Interviewer: The target is the UPF0235 protein PAM7971_00148 from Rhodobacterales: MSNTALSDKDKLQADLRAAVQENTVHVRVTPKASRNAVLMQDGAVRVYVTCVPENGKATKEVVKLLAKTLGVSKSQIALLRGAISRDKVFQITGL

The starting binder is an antibody Fv: VH: QVQLVQSGAEVKKPGASVKVSCKASGYTFTRALIHWVRQAPGQGLEWMGYIWPGDDIIKYNEKFRGKATMTSDTSASTAYMELSSLRSDDTAVYYCARQPDQGLEMDYWGQGTTVTVSS VL: DIVMTQSPSTLSASVGDRVTITCKASQDIKKYLAWYQQKPGKAPKLLISDASKLQSGVPSRFSGSGSGTEFTLTISSLQPDDFATYFCQQTRTVPTTFGQGTKLEIK

Co-folded model of the target and the binder:
Amino acid sequence: MSNTALSDKDKLQADLRAAVQENTVHVRVTPKASRNAVLMQDGAVRVYVTCVPENGKATKEVVKLLAKTLGVSKSQIALLRGAISRDKVFQITGL
Amino acid sequence: QVQLVQSGAEVKKPGASVKVSCKASGYTFTRALIHWVRQAPGQGLEWMGYIWPGDDIIKYNEKFRGKATMTSDTSASTAYMELSSLRSDDTAVYYCARQPDQGLEMDYWGQGTTVTVSS
Amino acid sequence: DIVMTQSPSTLSASVGDRVTITCKASQDIKKYLAWYQQKPGKAPKLLISDASKLQSGVPSRFSGSGSGTEFTLTISSLQPDDFATYFCQQTRTVPTTFGQGTKLEIK
């Protein structure tokens, strides 16, 4: 299990880094999910968060998950579009 | 109707600090970003950064990192910007502005707060 | 940082004139360009987003066009209320940046 989890983590990081183009990434967010997750689907980034979509909580969790998955600090991530939308665009610097 | 109301004009000496407030009404405060923009006398607009109220998501223009500190109080629907170690070239009008859900454009602006730094 | 350059810096015109203000970006910003109007002592007012999308309540005599690196704001028939300073803003990247402004004065 741990070896498979490490391999899956490394592949996910590589795939997410490849999805960042011109320092941007488009994500689709699903709040109130059963677990926090980042998934790659047909080159698209889907982010699942357990928290409710209220008071910016969902986006805050998305930033945390993206930072962890990309191996960057939260300061390298900026929201560009979709503050209250499930379709969000982030700027990622320093990859 | 969306409204941003800022605190009044401030006159400060070099080395002091100032905290400008921006009270929002007419929308859900935590569902939009608040930007801070300055305008020095006779000059254009300069973006200082944004804050997403109610969480720790803040982005500074690197030029203002260490000079400006952005915070918010969701119970008062108010954003704040503190400027530290004021110098004469910090003299400007400071605006807060709301980002709508699409893009980085700012659809509603506060009236501006004039900060004057003089000896 | 993306530098936004406006021209002209000052424009003198009469009521009824068609005026055009130009904004040039140092890099491709696609359609991500906003226009603002600012009157003396007042905050900027958003006129146009995404290069050409007119904001609600803005008179239809205002229009915007362009993409990539060159953009224009046009006022088809200048009214007394239109004498102000106009700014463009690139909204593609952080840090977001503004043009230096174009002052539209009465002739």

Where do they meet?

Designer: These complexes are models, so both the structures and the binding outcomes are predicted rather than measured. Numbering runs sequentially along each chain. VH CDR-H2 lies against the target around G56 to K60 and reaches the strand carrying A78 and L79. VH CDR-H1 and CDR-H3 meet target loop residues N55, G82 and I84, while VL contacts target E22, R81 and Q91.

Interviewer: What does I to L at position 57 of VH do?

Designer: It is expected to enhance affinity, and this design becomes the current lead. In CDR-H2, I57 rests against target K60, whereas L57 settles against target T59. VH W52 also loses its contact with target L79. Leucine is the same size as isoleucine but branches farther from the backbone, which may suit this helical surface better.

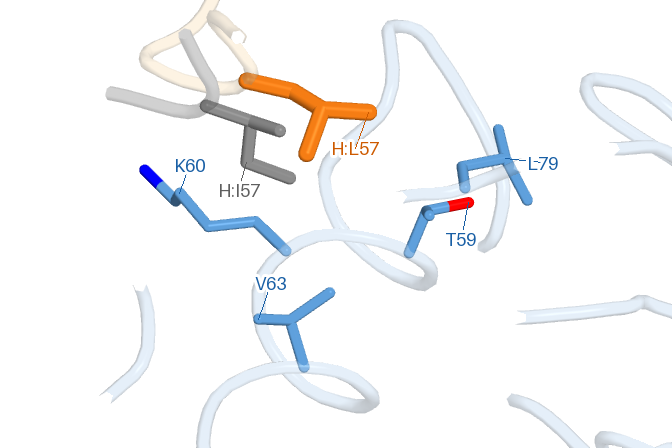
I to L at VH position 57, with the old side chain gray, the new one orange, and target T59, K60, V63 and L79 blue. Throughout, dashed lines are the polar contacts of just the one model drawn; the discussion ignores those that don't recur across predictions.

Interviewer: And G to E at position 103 of VH, in CDR-H3?

Designer: Affinity is expected to fall, so glycine stays. G103 only grazes target L80 and R81, while E103 forms a salt bridge with R81. That pairing may not repay the cost of stripping water from the charges, or the loop may need glycine's backbone freedom.

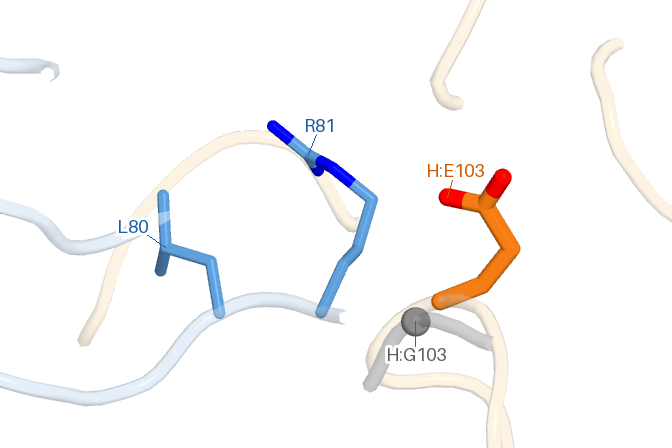
G to E at VH position 103, with target L80 and R81.

Interviewer: What about G to M at the same position?

Designer: This too is expected to reduce affinity, and the current lead stands. M103 hardly reaches target R81. VH Q99 gains a hydrogen bond to the target L80 backbone, but VH T30, VH L57 and VL Y32 lose packing against target N55, T59 and R81, respectively. Since charged and nonpolar replacements both fare worse, glycine's small size or flexibility probably matters.

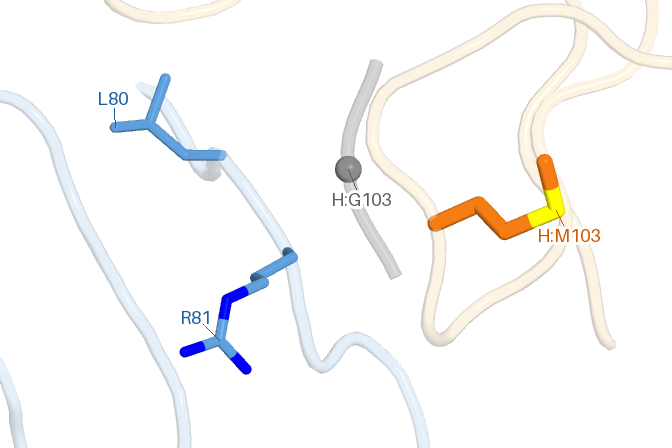
G to M at VH position 103, with target L80 and R81.

Interviewer: How does Y to F at position 50 of VH fare?

Designer: It is expected to reduce affinity sharply and is dropped. Y50, in CDR-H2, hydrogen-bonds to the backbone of target L79. Phenylalanine keeps the ring but lacks the hydroxyl, suggesting that this bond is an important anchor. The variant cannot be placed reliably on the target, so its contacts are unknown.

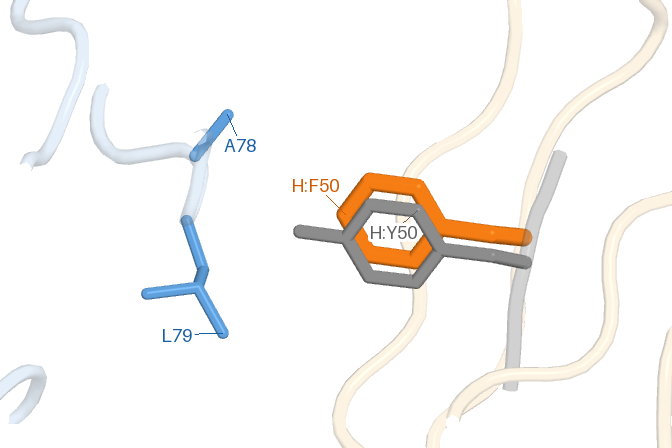
Y to F at VH position 50, with target A78 and L79.

Interviewer: What comes of Q to S at position 102 of VH?

Designer: Enhanced affinity is expected, so S102 joins L57 in the current lead. Both glutamine and serine merely brush target R81. Packing is gained elsewhere: VH D101 against target G82, VH W52 against target L79, and VH R31 against target I84. A shorter side chain may let CDR-H3 and its neighbours seat more closely.

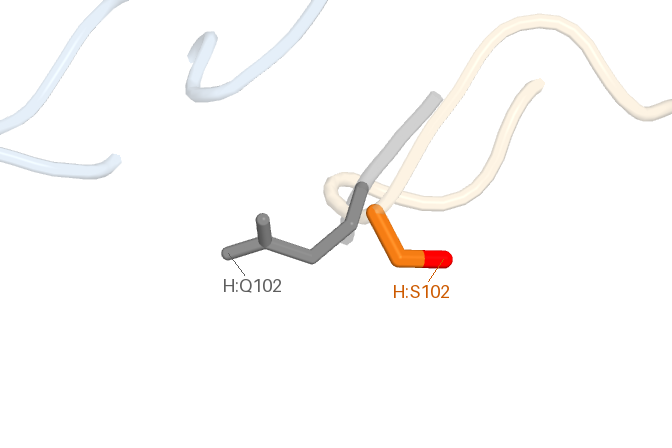
Q to S at VH position 102, with no target residue near enough to be drawn.

Interviewer: And R to L at position 31 of VH, in CDR-H1?

Designer: That is expected to reduce affinity, so arginine remains. Either residue lies against target I84, and the contacts do not explain the difference. A hydrophobic partner does not automatically call for a hydrophobic replacement.

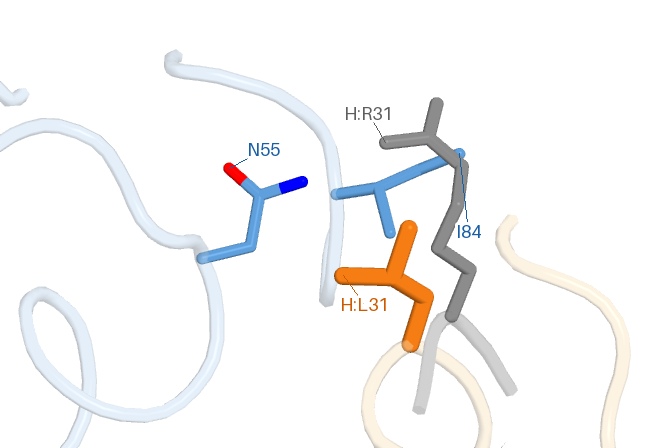
R to L at VH position 31, with target N55 and I84.

Interviewer: What about G to A at position 54 of VH?

Designer: The substitution is expected to enhance affinity and enters the current lead. G54 has no consistent target contact, while A54 rests against target K57. Nearby in CDR-H2, W52 and D55 gain hydrogen bonds to the backbones of target G56 and T59, respectively. VH W52 trades packing on target T59 for I84, and VH T30 loses its hold on target N55. The methyl group may both add contact and steady the loop.

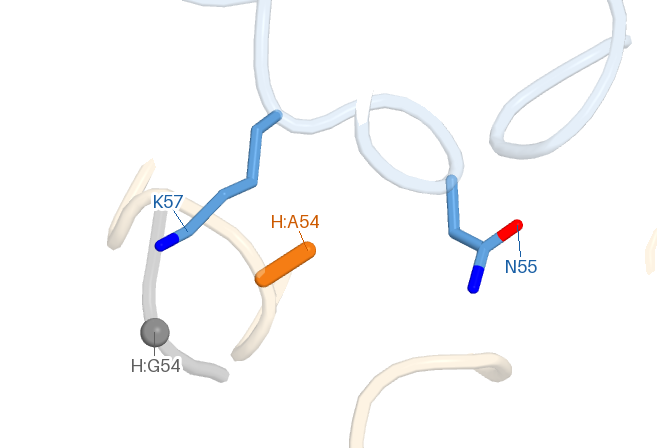
G to A at VH position 54, with the old binder laid onto the new pose and target N55 and K57 shown.

Interviewer: Turning to VL, what does V to N at position 94 do?

Designer: A large reduction in affinity is expected, and valine is kept. V94, in CDR-L3, sits against target A78 while its backbone hydrogen-bonds to target Q91. The asparagine design has no dependable modelled arrangement, so I can only infer that a polar amide suits this nonpolar contact poorly.

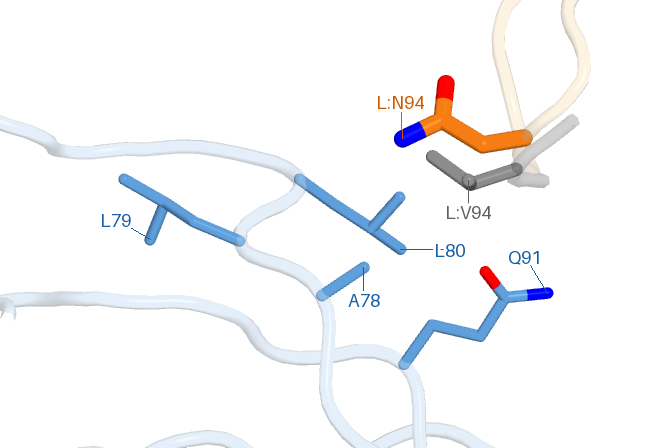
V to N at VL position 94, with target A78, L79, L80 and Q91.

Interviewer: And next door, T to N at position 93 of VL?

Designer: Predicted affinity is about the same, so the current lead keeps threonine. T93 skims target Q91, whereas N93 packs against it, and VL R92 adds a hydrogen bond to the target E22 backbone. The extra contacts bring no evident benefit.

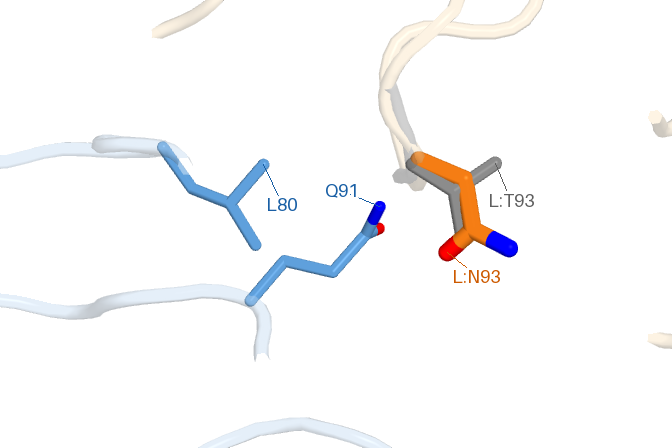
T to N at VL position 93, with target L80 and Q91.

Interviewer: How about D to K at position 55 of VH?

Designer: The charge reversal is expected to reduce affinity and is not kept. D55 lies against target K57 and K60 and hydrogen-bonds to the backbones of target T59 and K60. K55 touches target N55, G56 and K57 and bonds to K60 through its own backbone, but brings a positive charge close to K57. Neighbouring contacts also shift, with VH L57 leaving target K60. Repulsion in this lysine-bearing patch is a likely cause.

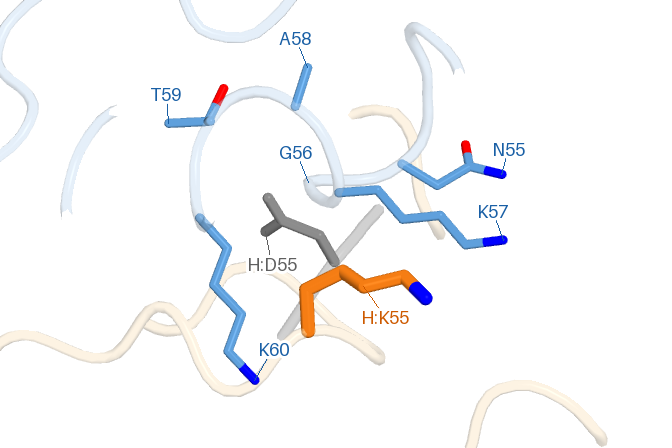
D to K at VH position 55, with target residues N55 through K60.

Interviewer: What happens with R to V at position 92 of VL?

Designer: Affinity is expected to drop, so arginine stays. R92 forms a salt bridge with target E22, while V92 makes only glancing contact with target L80. VL V94 also loses its packing against target A78. New contacts, from VH L104 to target L80 and VL T93 to target Q91, apparently do not make up for these losses.

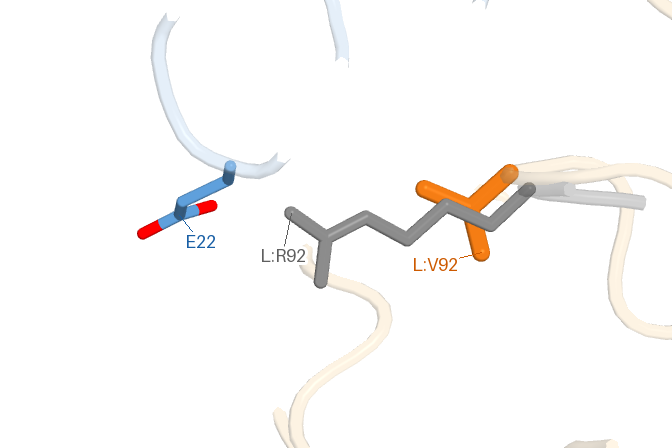
R to V at VL position 92, with target E22.

Interviewer: And W to N at position 52 of VH?

Designer: This design is expected to enhance affinity and becomes the current lead. W52 presses against target G56, A83 and I84 and hydrogen-bonds to the G56 backbone, whereas N52 scarcely meets target G56 and T59. However, VH A54 now packs against target G56, VH Q99 bonds to the target L80 backbone, and VH L104 rests on L80. Removing the bulky ring may let the surrounding loops fit better.

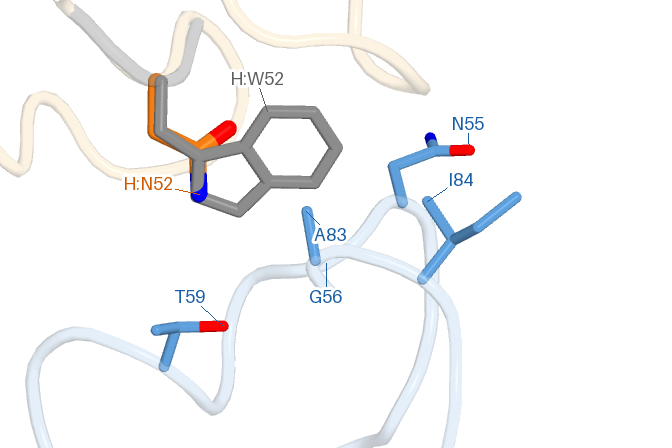
W to N at VH position 52, with target N55, G56, T59, A83 and I84.

Interviewer: What does D to E at position 56 of VH change?

Designer: Affinity is expected to be essentially unchanged, and aspartate remains. Both residues sit at the fringe of target K60, so lengthening this CDR-H2 side chain while keeping its charge seems to matter little.

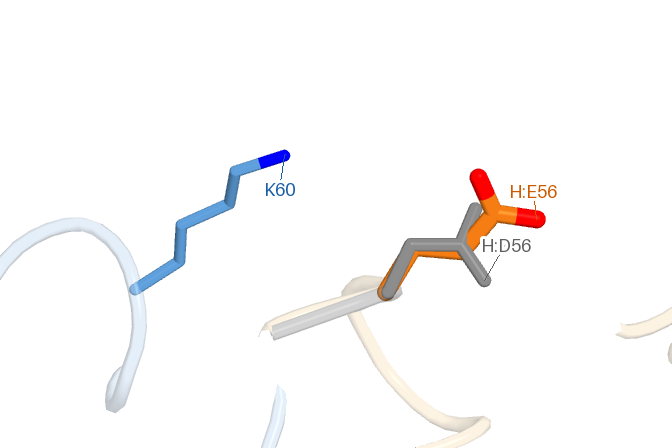
D to E at VH position 56, with target K60.

Interviewer: How does A to R at position 54 of VH compare?

Designer: Reduced affinity is expected, so alanine is retained. Both pack against target G56. R54 adds a hydrogen bond to the target P53 backbone, and VH D55 gains a backbone-to-backbone bond with target G56. Still, a long, positive side chain may be costly near target K57. With alanine ahead of both glycine and arginine, a small side chain seems preferred.

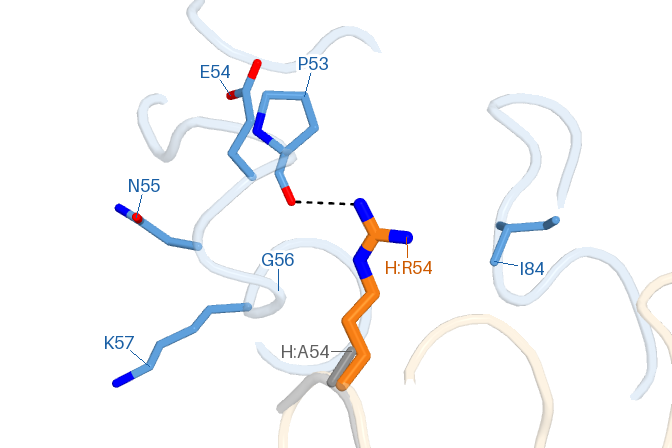
A to R at VH position 54, with target P53 through K57 and I84.

Interviewer: And V to R at position 94 of VL?

Designer: It is expected to reduce affinity greatly, and the current lead stands. R94 preserves valine's contacts with target A78 and Q91, adds packing on target L80, and hydrogen-bonds to the L79 and L80 backbones. Meanwhile, VH D101 exchanges its backbone-to-backbone bond with target G82 for a side-chain bond. These contacts do not readily explain so large a loss. Given the asparagine result, burying a polar group here may be expensive.

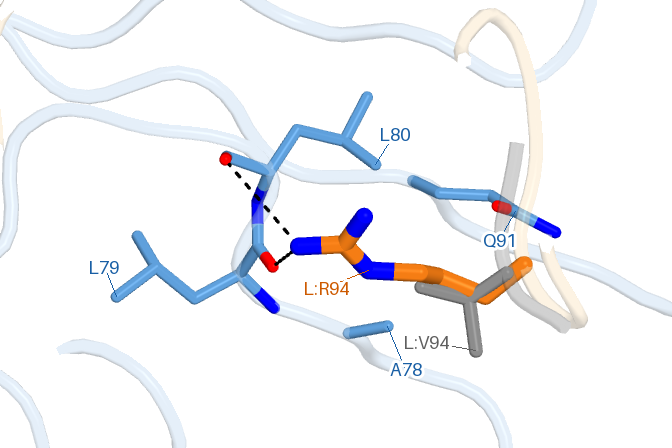
V to R at VL position 94, with target A78, L79, L80 and Q91.

Interviewer: Which design comes out best overall?

Designer: The one carrying four VH substitutions: W to N at position 52, G to A at position 54, I to L at position 57, and Q to S at position 102. Together they are expected to enhance affinity greatly over the start, and the interface is confidently predicted. Its sequence is: VH: QVQLVQSGAEVKKPGASVKVSCKASGYTFTRALIHWVRQAPGQGLEWMGYINPADDLIKYNEKFRGKATMTSDTSASTAYMELSSLRSDDTAVYYCARQPDSGLEMDYWGQGTTVTVSS VL: DIVMTQSPSTLSASVGDRVTITCKASQDIKKYLAWYQQKPGKAPKLLISDASKLQSGVPSRFSGSGSGTEFTLTISSLQPDDFATYFCQQTRTVPTTFGQGTKLEIK

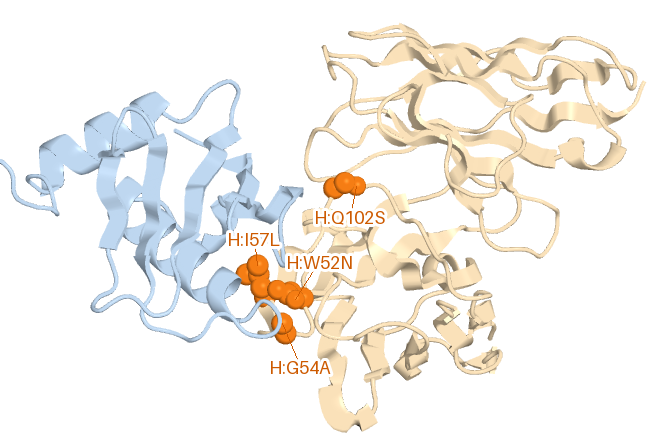
The whole final complex, with the target pale blue, the binder pale orange, and side chains that differ from the start as orange spheres.

Interviewer: So what does this target want from a binder?

Designer: The predictions favor hydrogen bonds to the target backbone from L79 to I84, supplied by VH Y50, Q99 and D101, though only Y50 is varied here. They favor complementary charges, with acidic VH D55 beside target K57 and K60 and basic VL R92 paired with target E22. Nonpolar side chains suit VH L57, against target T59, K60 and V63, and VL V94, against target A78, while VH R31 does better than leucine beside target I84.

Around these contacts, the predictions favor compact residues: VH N52, A54, S102 and G103. They argue against removing the VH Y50 hydroxyl or the VL R92 charge, putting positive charge at VH 54 or 55, enlarging VH 103, or making VL 94 polar, even where the replacement adds contacts.